The target was the ATP-dependent Clp protease adapter protein ClpS from an unclassified Rhizobium, and the binder was an antibody Fv, numbered sequentially along each chain.

Target sequence: MSDNDIALKPKARSKPKLDRPKLYKVILVNDDFTPREFVIMVLKAVFRMSEETGYRVMLTAHKLGTSVVVVCAKDIAETKAKEAVDFGKEAGFPLMFVTEPEE

Starting design, heavy and light variable domains: VH: DVQLQESGPGLVKPSQSLSLTCTVTGYSITSFATHNWIRQFPGNKLEWMGYIYYDGDIRYNPSLKSRISITRDTSKNQFFLQLNSVTTEDTATYYCAIKVQSRSYWGQGTLVTVSA VL: DIVLTQSPTIMSVSPGEKVTLTCSASSSVYNFFLYWYQQKPGSSPKVWIYSASNLASGVPARFSGSGSGTSYSLTISSMEAEDAASYFCLQTQLIPGTFGGGTKLELK

In silico complex, binder last:
């Protein structure tokens, strides 16, 4: 490709807003009932975190009410959040992950 | 206190549908929980049949998926089992059960006999 | 499906003896999804142990649960008459949730 586009490639200009995928945050929401060890297990299994990282994310949610787990494309964020919530459903815990756009 | 009671016919003819009601007191079925149907066959084997989640999400045992329906009425605090096209192999004691976090609450069970 | 195998089907135990009931899984189960149920004749099953090792409310301290992966156990440190019952393990990690075939524990 030339500098900007195959037909028109103005130099030094930013592109118009178009077709850029928006990123989404997956957010762990604290609750008082899900065991800490279970939260860490889900963070490792679904989000591929190390034990150390999972512990810090879990503690952040405990202290601040929420913690950002990952920022990724919308479809991936929604899929992983659903997968993590489903772990809680099957174990009987009210574990909650939500998604929201990154600004 | 949380209490569950199964109700419905104890005798069903082959090829007909089995329908049961679970009436829940002491806990709202729109509060966090899974609301399960489990059956126990002669010989004591237990089989999980499916659940409806507090938000309405439903999961079925794949072995029953073509014949089972679980529904609820939140205004009556009840959830229901329908099992279609029954055979004598569906003769069992049917339990409803609620799972809330680490706790589990079961009804007393109701025997359903499938016989001509 | 995850198959849970319990052996033996029947176990007879004298008062005061240590009892170990086993549950083998056909594939690995996280402890959080492993339960033990107790059932006496004429009654519904009751959760006895949850998350593999935690005693349900009201369960006597002589009971314990242990294990991980594919091998789980329920232990009674000293058999009492009221412990005679059938015991089932359950996994809820994969749908369908599945029960073991049970072990009937009898008092000699």

Everything I describe here, structures and outcomes alike, was computed by a structural model; the effects are plausible, but nobody has verified them at the bench.

We began with heavy-chain p.Tyr53His/light-chain p.Phe33Trp/light-chain p.Tyr35His, a variant that likely disfavored complex formation, and strongly, so the starting design stayed the incumbent. Heavy-chain Tyr53, in CDR-H2, had lain against target Lys89. Light-chain Phe33, in CDR-L1, had filled a largely greasy patch made by target Phe38, Met41, Phe87, Glu90 and Ala91, while its neighbor Tyr35 only grazed Ala91. The model no longer placed the variant reliably. One inference is that the bulkier indole fitted that patch poorly, but three replacements came together and none can be singled out.

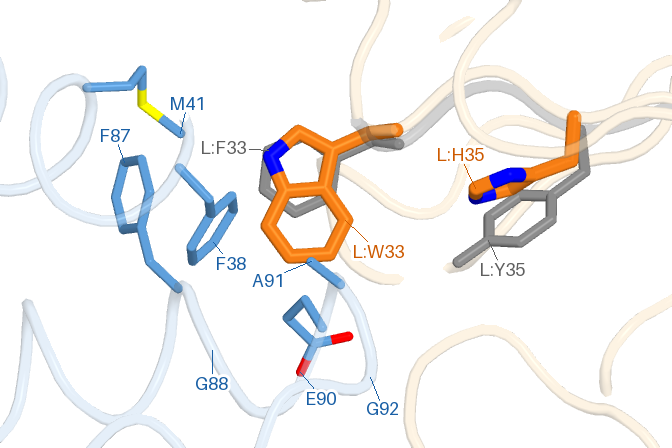
Light-chain p.Phe33Trp and p.Tyr35His, laid onto the earlier design's pose, with the old side chains in gray, the new ones in orange and target residues including Phe38, Met41, Phe87 and Ala91 in blue. Dashes in these pictures mark polar contacts in a single prediction; a bond that most other predictions lack is treated as absent in the text.

Next we scored the heavy-chain p.Phe32Gly/p.Tyr53Trp/p.Lys99Arg variant; the predicted verdict was strongly detrimental, and the incumbent stood. Phe32, in CDR-H1, had covered target Gly92, Phe93 and Pro94. Lys99, in CDR-H3, had used its side chain to hydrogen-bond the backbone of target Glu90. Glycine has no side chain with which to cover a hydrophobic loop, which may have contributed. The new pose was too uncertain to show what tryptophan or arginine did.

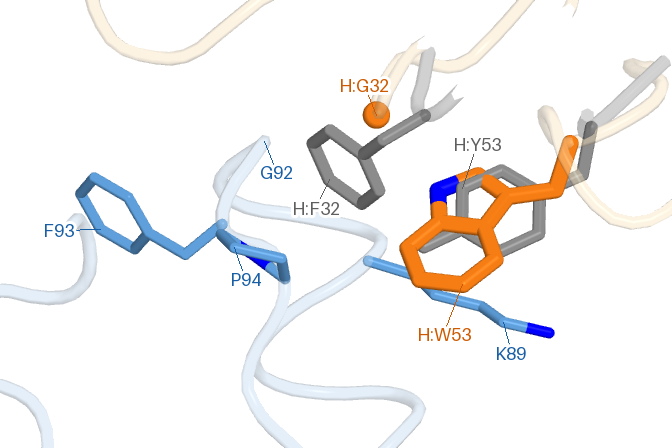
Heavy-chain p.Tyr53Trp and p.Phe32Gly near target Lys89, Gly92, Phe93 and Pro94.

Once the heavy-chain p.Phe32Met/light-chain p.Ser51Ile/light-chain p.Thr92Arg variant was considered, binding was expected to stay level with the incumbent, which we kept. Methionine at heavy-chain 32 still touched target Pro94 but gave up Gly92 and Phe93. Light-chain Thr92, in CDR-L3, had hydrogen-bonded the backbone of target Glu90; arginine merely skimmed that residue. Light-chain position 51, in CDR-L2, had no lasting target contact either way. Methionine is still hydrophobic, which may be why the loop tolerated it.

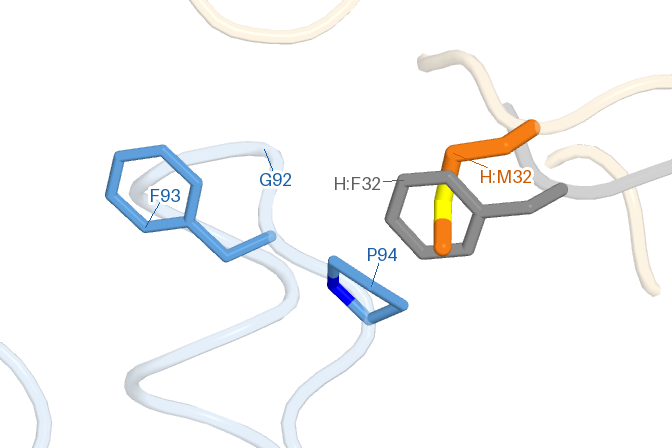
Heavy-chain p.Phe32Met beside target Gly92, Phe93 and Pro94.

For heavy-chain p.Tyr53Arg/heavy-chain p.Arg59Lys/light-chain p.Phe32Asn, the binding outlook was likely negative, by a wide margin, and the incumbent held. Light-chain Phe32, in CDR-L1, had packed against target Glu37, Phe38 and Phe93. Heavy-chain Arg59, in CDR-H2, had paired with target Asp86 despite sitting near the like-charged Lys82. The prediction lost its firm pose. Polar asparagine is a weak substitute for an aromatic ring among phenylalanines, and arginine at 53 put a positive charge near target Lys89; either could have hurt.

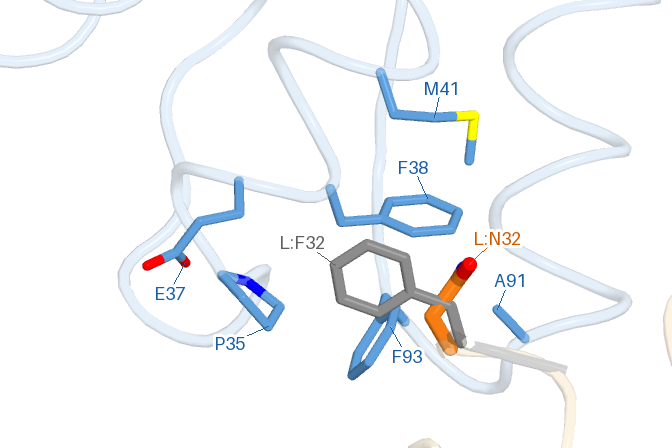
Light-chain p.Phe32Asn, laid onto the earlier design's pose, near target Glu37, Phe38, Met41 and Phe93.

The heavy-chain p.Asp55Asn/p.Asp57Arg/p.Arg59Ser variant likely disfavored complex formation, again by a large margin, and was not carried forward. All three positions lie in CDR-H2. Asp55 and Asp57 had both formed salt bridges with target Lys89, and Arg59 had formed one with target Asp86. The replacements removed or reversed all those charges, a reasonable explanation for the collapse of a confident pose, though the individual shares remain unknown.

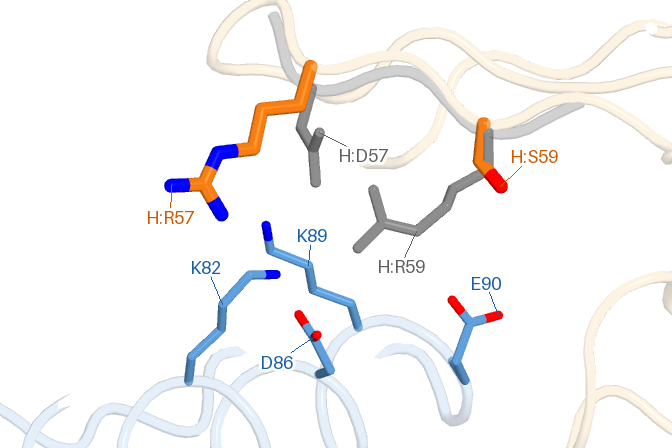
Heavy-chain p.Arg59Ser and p.Asp57Arg, laid onto the earlier design's pose, around target Lys82, Asp86, Lys89 and Glu90.

We then scored heavy-chain p.Phe32Gly/heavy-chain p.Lys99Arg/light-chain p.Thr92Val; the predicted verdict was detrimental, and the incumbent remained. This set put at risk the Phe32 cover over target Gly92, Phe93 and Pro94, plus two side-chain hydrogen bonds to the backbone of target Glu90, from heavy-chain Lys99 and light-chain Thr92. Valine cannot make such a side-chain bond. Whether that or the glycine mattered more could not be read from an unsettled interface.

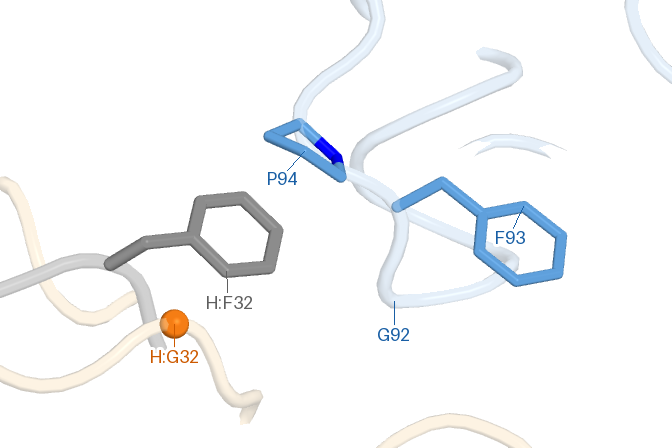
Heavy-chain p.Phe32Gly beside target Gly92, Phe93 and Pro94.

With light-chain p.Thr92Leu considered by itself, binding was expected to decrease relative to the incumbent, which therefore stayed. Here one replacement carried the whole effect. Threonine's side chain had hydrogen-bonded the backbone of target Glu90, and leucine, being nonpolar, cannot. That lost bond is the likeliest reason, although the model offered no dependable view of leucine's own contacts.

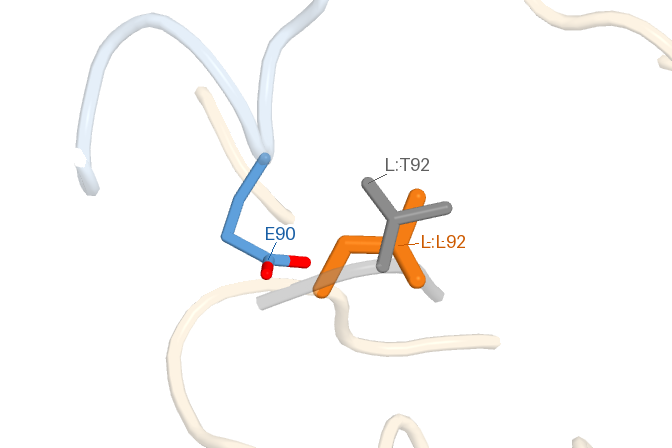
Light-chain p.Thr92Leu beside target Glu90.

For light-chain p.Tyr30Val/p.Thr92Arg/p.Ile95Asn, the binding outlook was likely negative, and the incumbent was unchanged. Tyr30, in CDR-L1, had rested on target Met41, and Ile95, in CDR-L3, on target Glu90. Valine is smaller than tyrosine and asparagine is more polar than isoleucine, so lost packing is a fair guess. The placement was too vague to confirm it or to divide the blame.

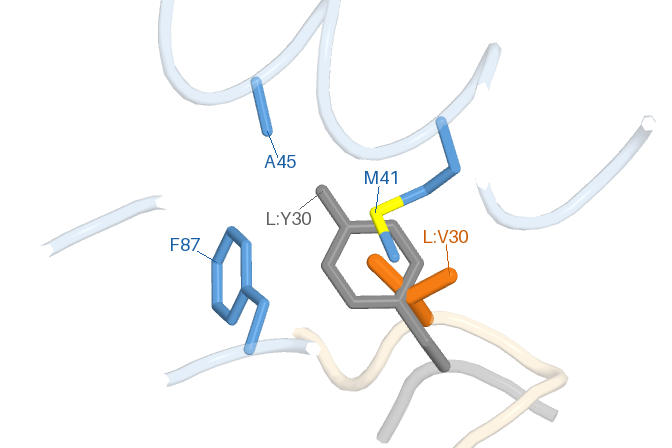
Light-chain p.Tyr30Val near target Met41, Ala45 and Phe87.

The heavy-chain p.Tyr53Asn/light-chain p.Tyr30Met/light-chain p.Phe33Tyr variant likely disfavored complex formation, strongly, and was set aside. Tyrosine at light-chain 33 added only a hydroxyl to the ring that had packed among target Phe38, Met41, Phe87, Glu90 and Ala91. A polar group in that mostly hydrophobic patch may have been unwelcome. Yet asparagine also replaced the ring over target Lys89, and methionine the one on target Met41, so the cause stayed open.

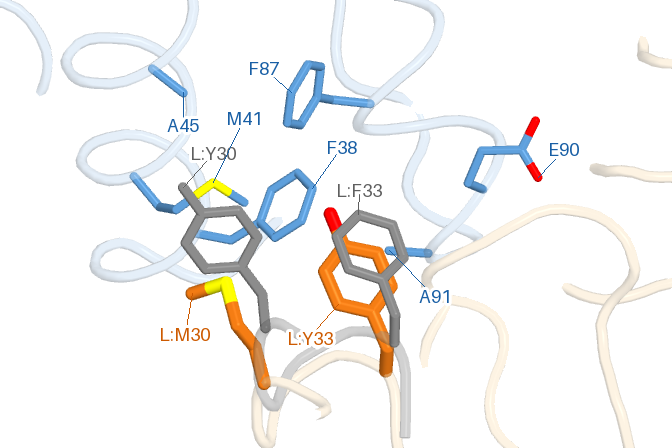
Light-chain p.Phe33Tyr and p.Tyr30Met near target residues including Phe38, Met41, Phe87 and Ala91.

We scored light-chain p.Tyr30Phe/p.Phe32Trp/p.Tyr35Ser, all in CDR-L1; the predicted verdict was strongly detrimental, and the incumbent survived. Two of the three replacements kept an aromatic ring: position 30 had touched target Met41, and position 32 had packed on Glu37, Phe38 and Phe93. Aromaticity alone evidently did not rescue the set. Tryptophan's extra size may have been the difficulty at 32, but serine at 35 was a large change too.

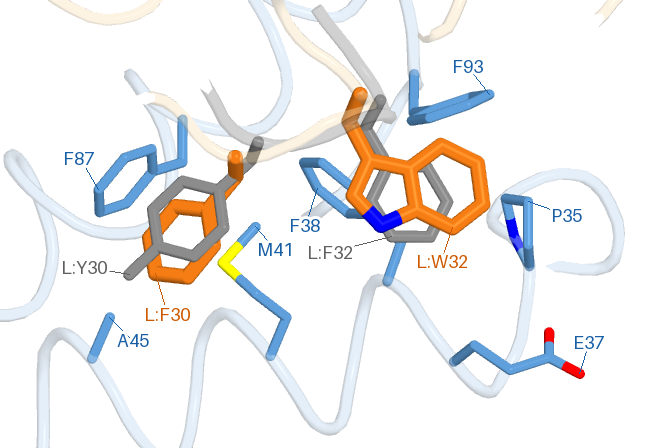
Light-chain p.Phe32Trp and p.Tyr30Phe near target residues including Glu37, Phe38, Met41 and Phe93.

Once heavy-chain p.Phe32Met/p.Tyr53Asp/p.Val100Ser was considered, binding was expected to decrease sharply relative to the incumbent, which we retained. Methionine at 32 had already appeared in a set that held level, so suspicion shifts toward the other two. Val100, in CDR-H3, had no steady target contact to lose. Aspartate at 53 gave up the tyrosine ring over target Lys89, and its opposite charge evidently did not make up for that; the contacts could not settle the matter.

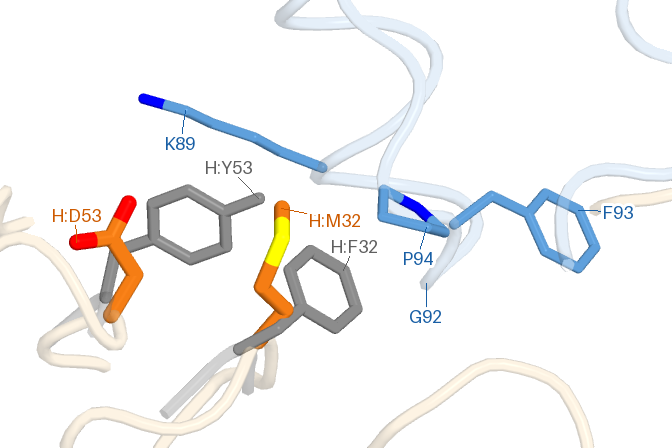
Heavy-chain p.Phe32Met and p.Tyr53Asp, laid onto the earlier design's pose, near target Lys89, Gly92, Phe93 and Pro94.

For heavy-chain p.Asp57Tyr, on its own, the binding outlook was likely negative, and heavily so; the incumbent stayed. Asp57 had formed a salt bridge with target Lys89, even with the like-charged Asp86 close by. Tyrosine carries no charge to answer that lysine. As a single replacement, this is the clearest evidence that the aspartate mattered, though the model gave no trustworthy pose for tyrosine.

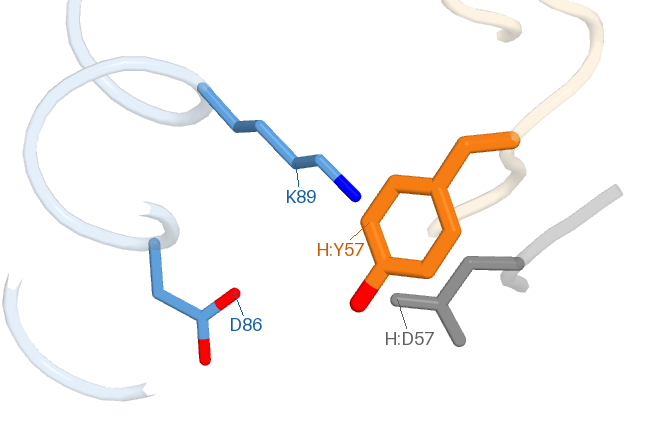
Heavy-chain p.Asp57Tyr near target Asp86 and Lys89.

The heavy-chain p.Arg59Lys/light-chain p.Thr92Leu/light-chain p.Gly97Ser variant likely favored complex formation and became the new incumbent. Lysine at 59 kept the salt bridge to target Asp86 and the nearness to Lys82. Leucine at 92 only brushed target Glu90, as did the new Ser97 in CDR-L3, where glycine had made no steady contact. Heavy-chain Lys99 now hydrogen-bonded the backbone of target Ala91. Since p.Thr92Leu alone had looked harmful, the benefit probably came from its partners or the combination.

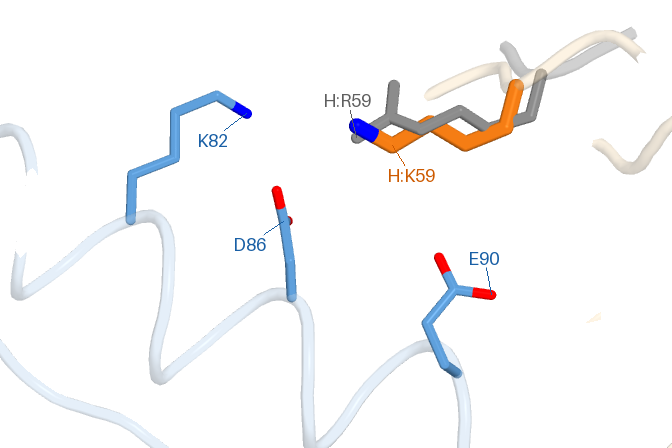
Heavy-chain p.Arg59Lys near target Lys82, Asp86 and Glu90.

On that background we scored heavy-chain p.Tyr53Trp alone; the predicted verdict was inconsequential, and the incumbent was kept. Tryptophan, like tyrosine, packed on target Lys89, and this shared aromatic contact may explain the tie. Elsewhere the model dropped heavy-chain Gln101's backbone-to-backbone hydrogen bond with target Gly92, its packing on Phe93, and light-chain Ile95's contact with Glu90. Those losses had no visible cost in the ranking.

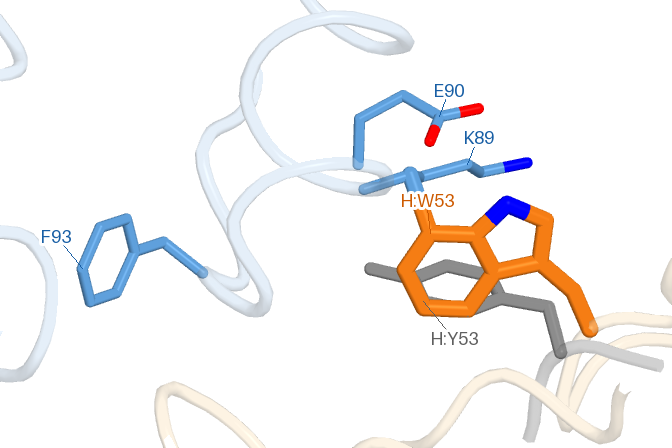
Heavy-chain p.Tyr53Trp near target Lys89, Glu90 and Phe93.

With heavy-chain p.Tyr51Ser considered, binding was expected to increase relative to the incumbent, and the variant took its place. Tyr51, in CDR-H2, had hydrogen-bonded and packed on target Glu90; Ser51 made no steady contact. Instead, Tyr53 took up both roles at Glu90 while Tyr54 settled on Lys89. The smaller serine may have made room for that shift. The Gln101 and Ile95 contacts were again lost, so the gain is not simply a matter of more contacts.

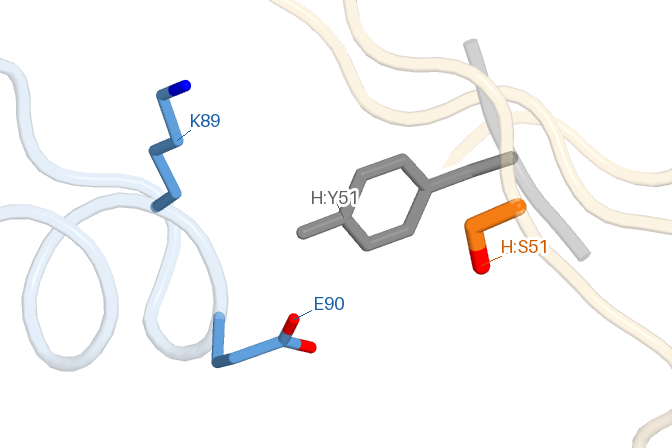
Heavy-chain p.Tyr51Ser near target Lys89 and Glu90.

For heavy-chain p.Ser51Trp/p.Tyr53Trp/p.Tyr54Ser, the binding outlook was likely positive, and this variant became the incumbent. Trp51 packed on target Lys89 and Glu90 and hydrogen-bonded Glu90. Trp53 gave up Glu90 but spread over Lys89, Gly92 and Phe93. Ser54 lost Tyr54's contact with Lys89. Gln101 regained its backbone bond to Gly92, and Phe32 moved from Gly92 and Phe93 to target Phe33, keeping Pro94. Two broad aromatic surfaces plausibly helped, but the three replacements were not separated.

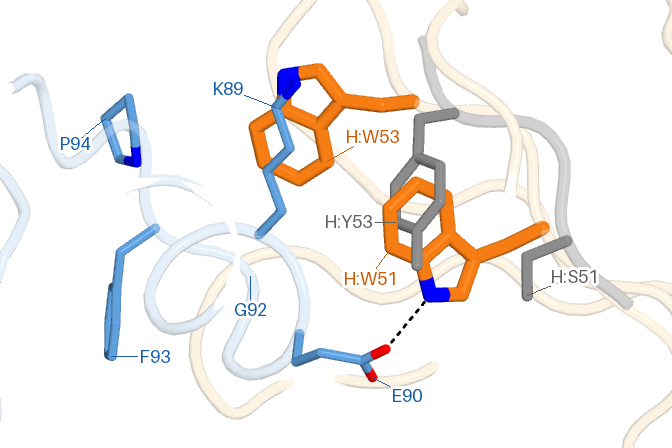
Heavy-chain p.Tyr53Trp and p.Ser51Trp near target Lys89, Glu90, Gly92, Phe93 and Pro94.

The heavy-chain p.Trp51Tyr/p.Trp53Tyr/p.Lys59Arg variant likely disfavored complex formation, by a large margin, so the incumbent stood. Tyr51 kept target Glu90 but lost Lys89. Tyr53 kept Lys89 and hydrogen-bonded the backbone of Phe93, but lost its packing there and on Gly92. Arg59 still paired with target Asp86, now with both Lys82 and Lys89 close by. Less aromatic surface and more crowding of like charges are possible reasons, yet so many contacts survived that they do not fully explain so large a drop.

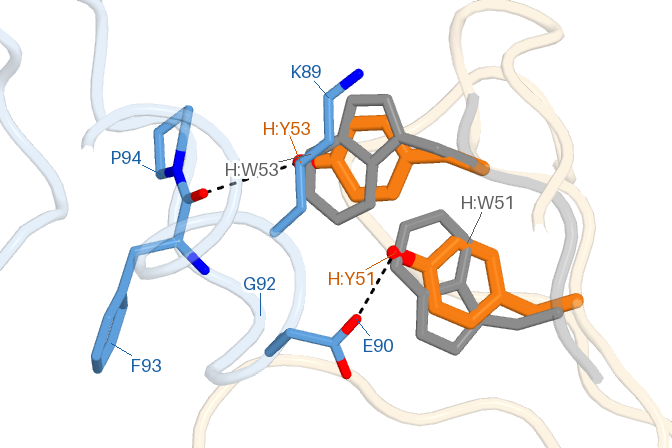
Heavy-chain p.Trp53Tyr and p.Trp51Tyr near target Lys89, Glu90, Gly92, Phe93 and Pro94.

That left the p.Ser51Trp/p.Tyr53Trp/p.Tyr54Ser variant as the overall best, predicted to be far better than the starting design. It also carried heavy-chain Lys59 and light-chain Leu92 and Ser97.

Final design, heavy and light variable domains: VH: DVQLQESGPGLVKPSQSLSLTCTVTGYSITSFATHNWIRQFPGNKLEWMGWIWSDGDIKYNPSLKSRISITRDTSKNQFFLQLNSVTTEDTATYYCAIKVQSRSYWGQGTLVTVSA VL: DIVLTQSPTIMSVSPGEKVTLTCSASSSVYNFFLYWYQQKPGSSPKVWIYSASNLASGVPARFSGSGSGTSYSLTISSMEAEDAASYFCLQLQLIPSTFGGGTKLELK

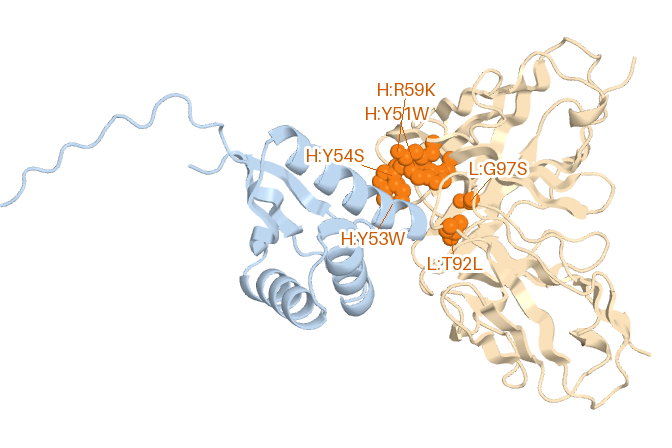
The whole final complex, with the target in pale blue, the binder in pale orange and the side chains that differ from the start shown as orange spheres.

So what does this target want from a binder? The predictions favor a negative charge at heavy-chain 57, facing target Lys89 and, in the final model, Lys82 as well; tyrosine there did badly alone. Asp55 also pairs with Lys89 and seems worth keeping, though it was only tested in company. At heavy-chain 59, a positive charge answers target Asp86, and lysine is the form the best design carries.

Heavy-chain 53 favors a broad aromatic over target Lys89. Tyrosine and tryptophan tied in the one direct comparison, while histidine, arginine, asparagine and aspartate appeared only in failing sets. Position 51 is subtler: serine beat tyrosine alone, and tryptophan then did well as part of a set, so its best partner depends on its neighbors. Heavy-chain 32 favors a hydrophobic side chain against the target's Phe33 and Pro94 loops; methionine may serve, and glycine is a poor bet. Lys99 is best left alone, since arginine was found only in losing sets.

On the light chain, Tyr30, Phe32 and Phe33 cover the helix surface around target Phe38 and Met41. Every set that altered them was predicted to do worse, even when the ring was kept, so the safest course is to leave all three, with the caveat that none was tested alone. Position 92 depends on context: losing threonine hurt by itself but was tolerated in some combinations. Above all, the predictions advise against removing or reversing the CDR-H2 charges, and against putting polar groups into the greasy light-chain patch.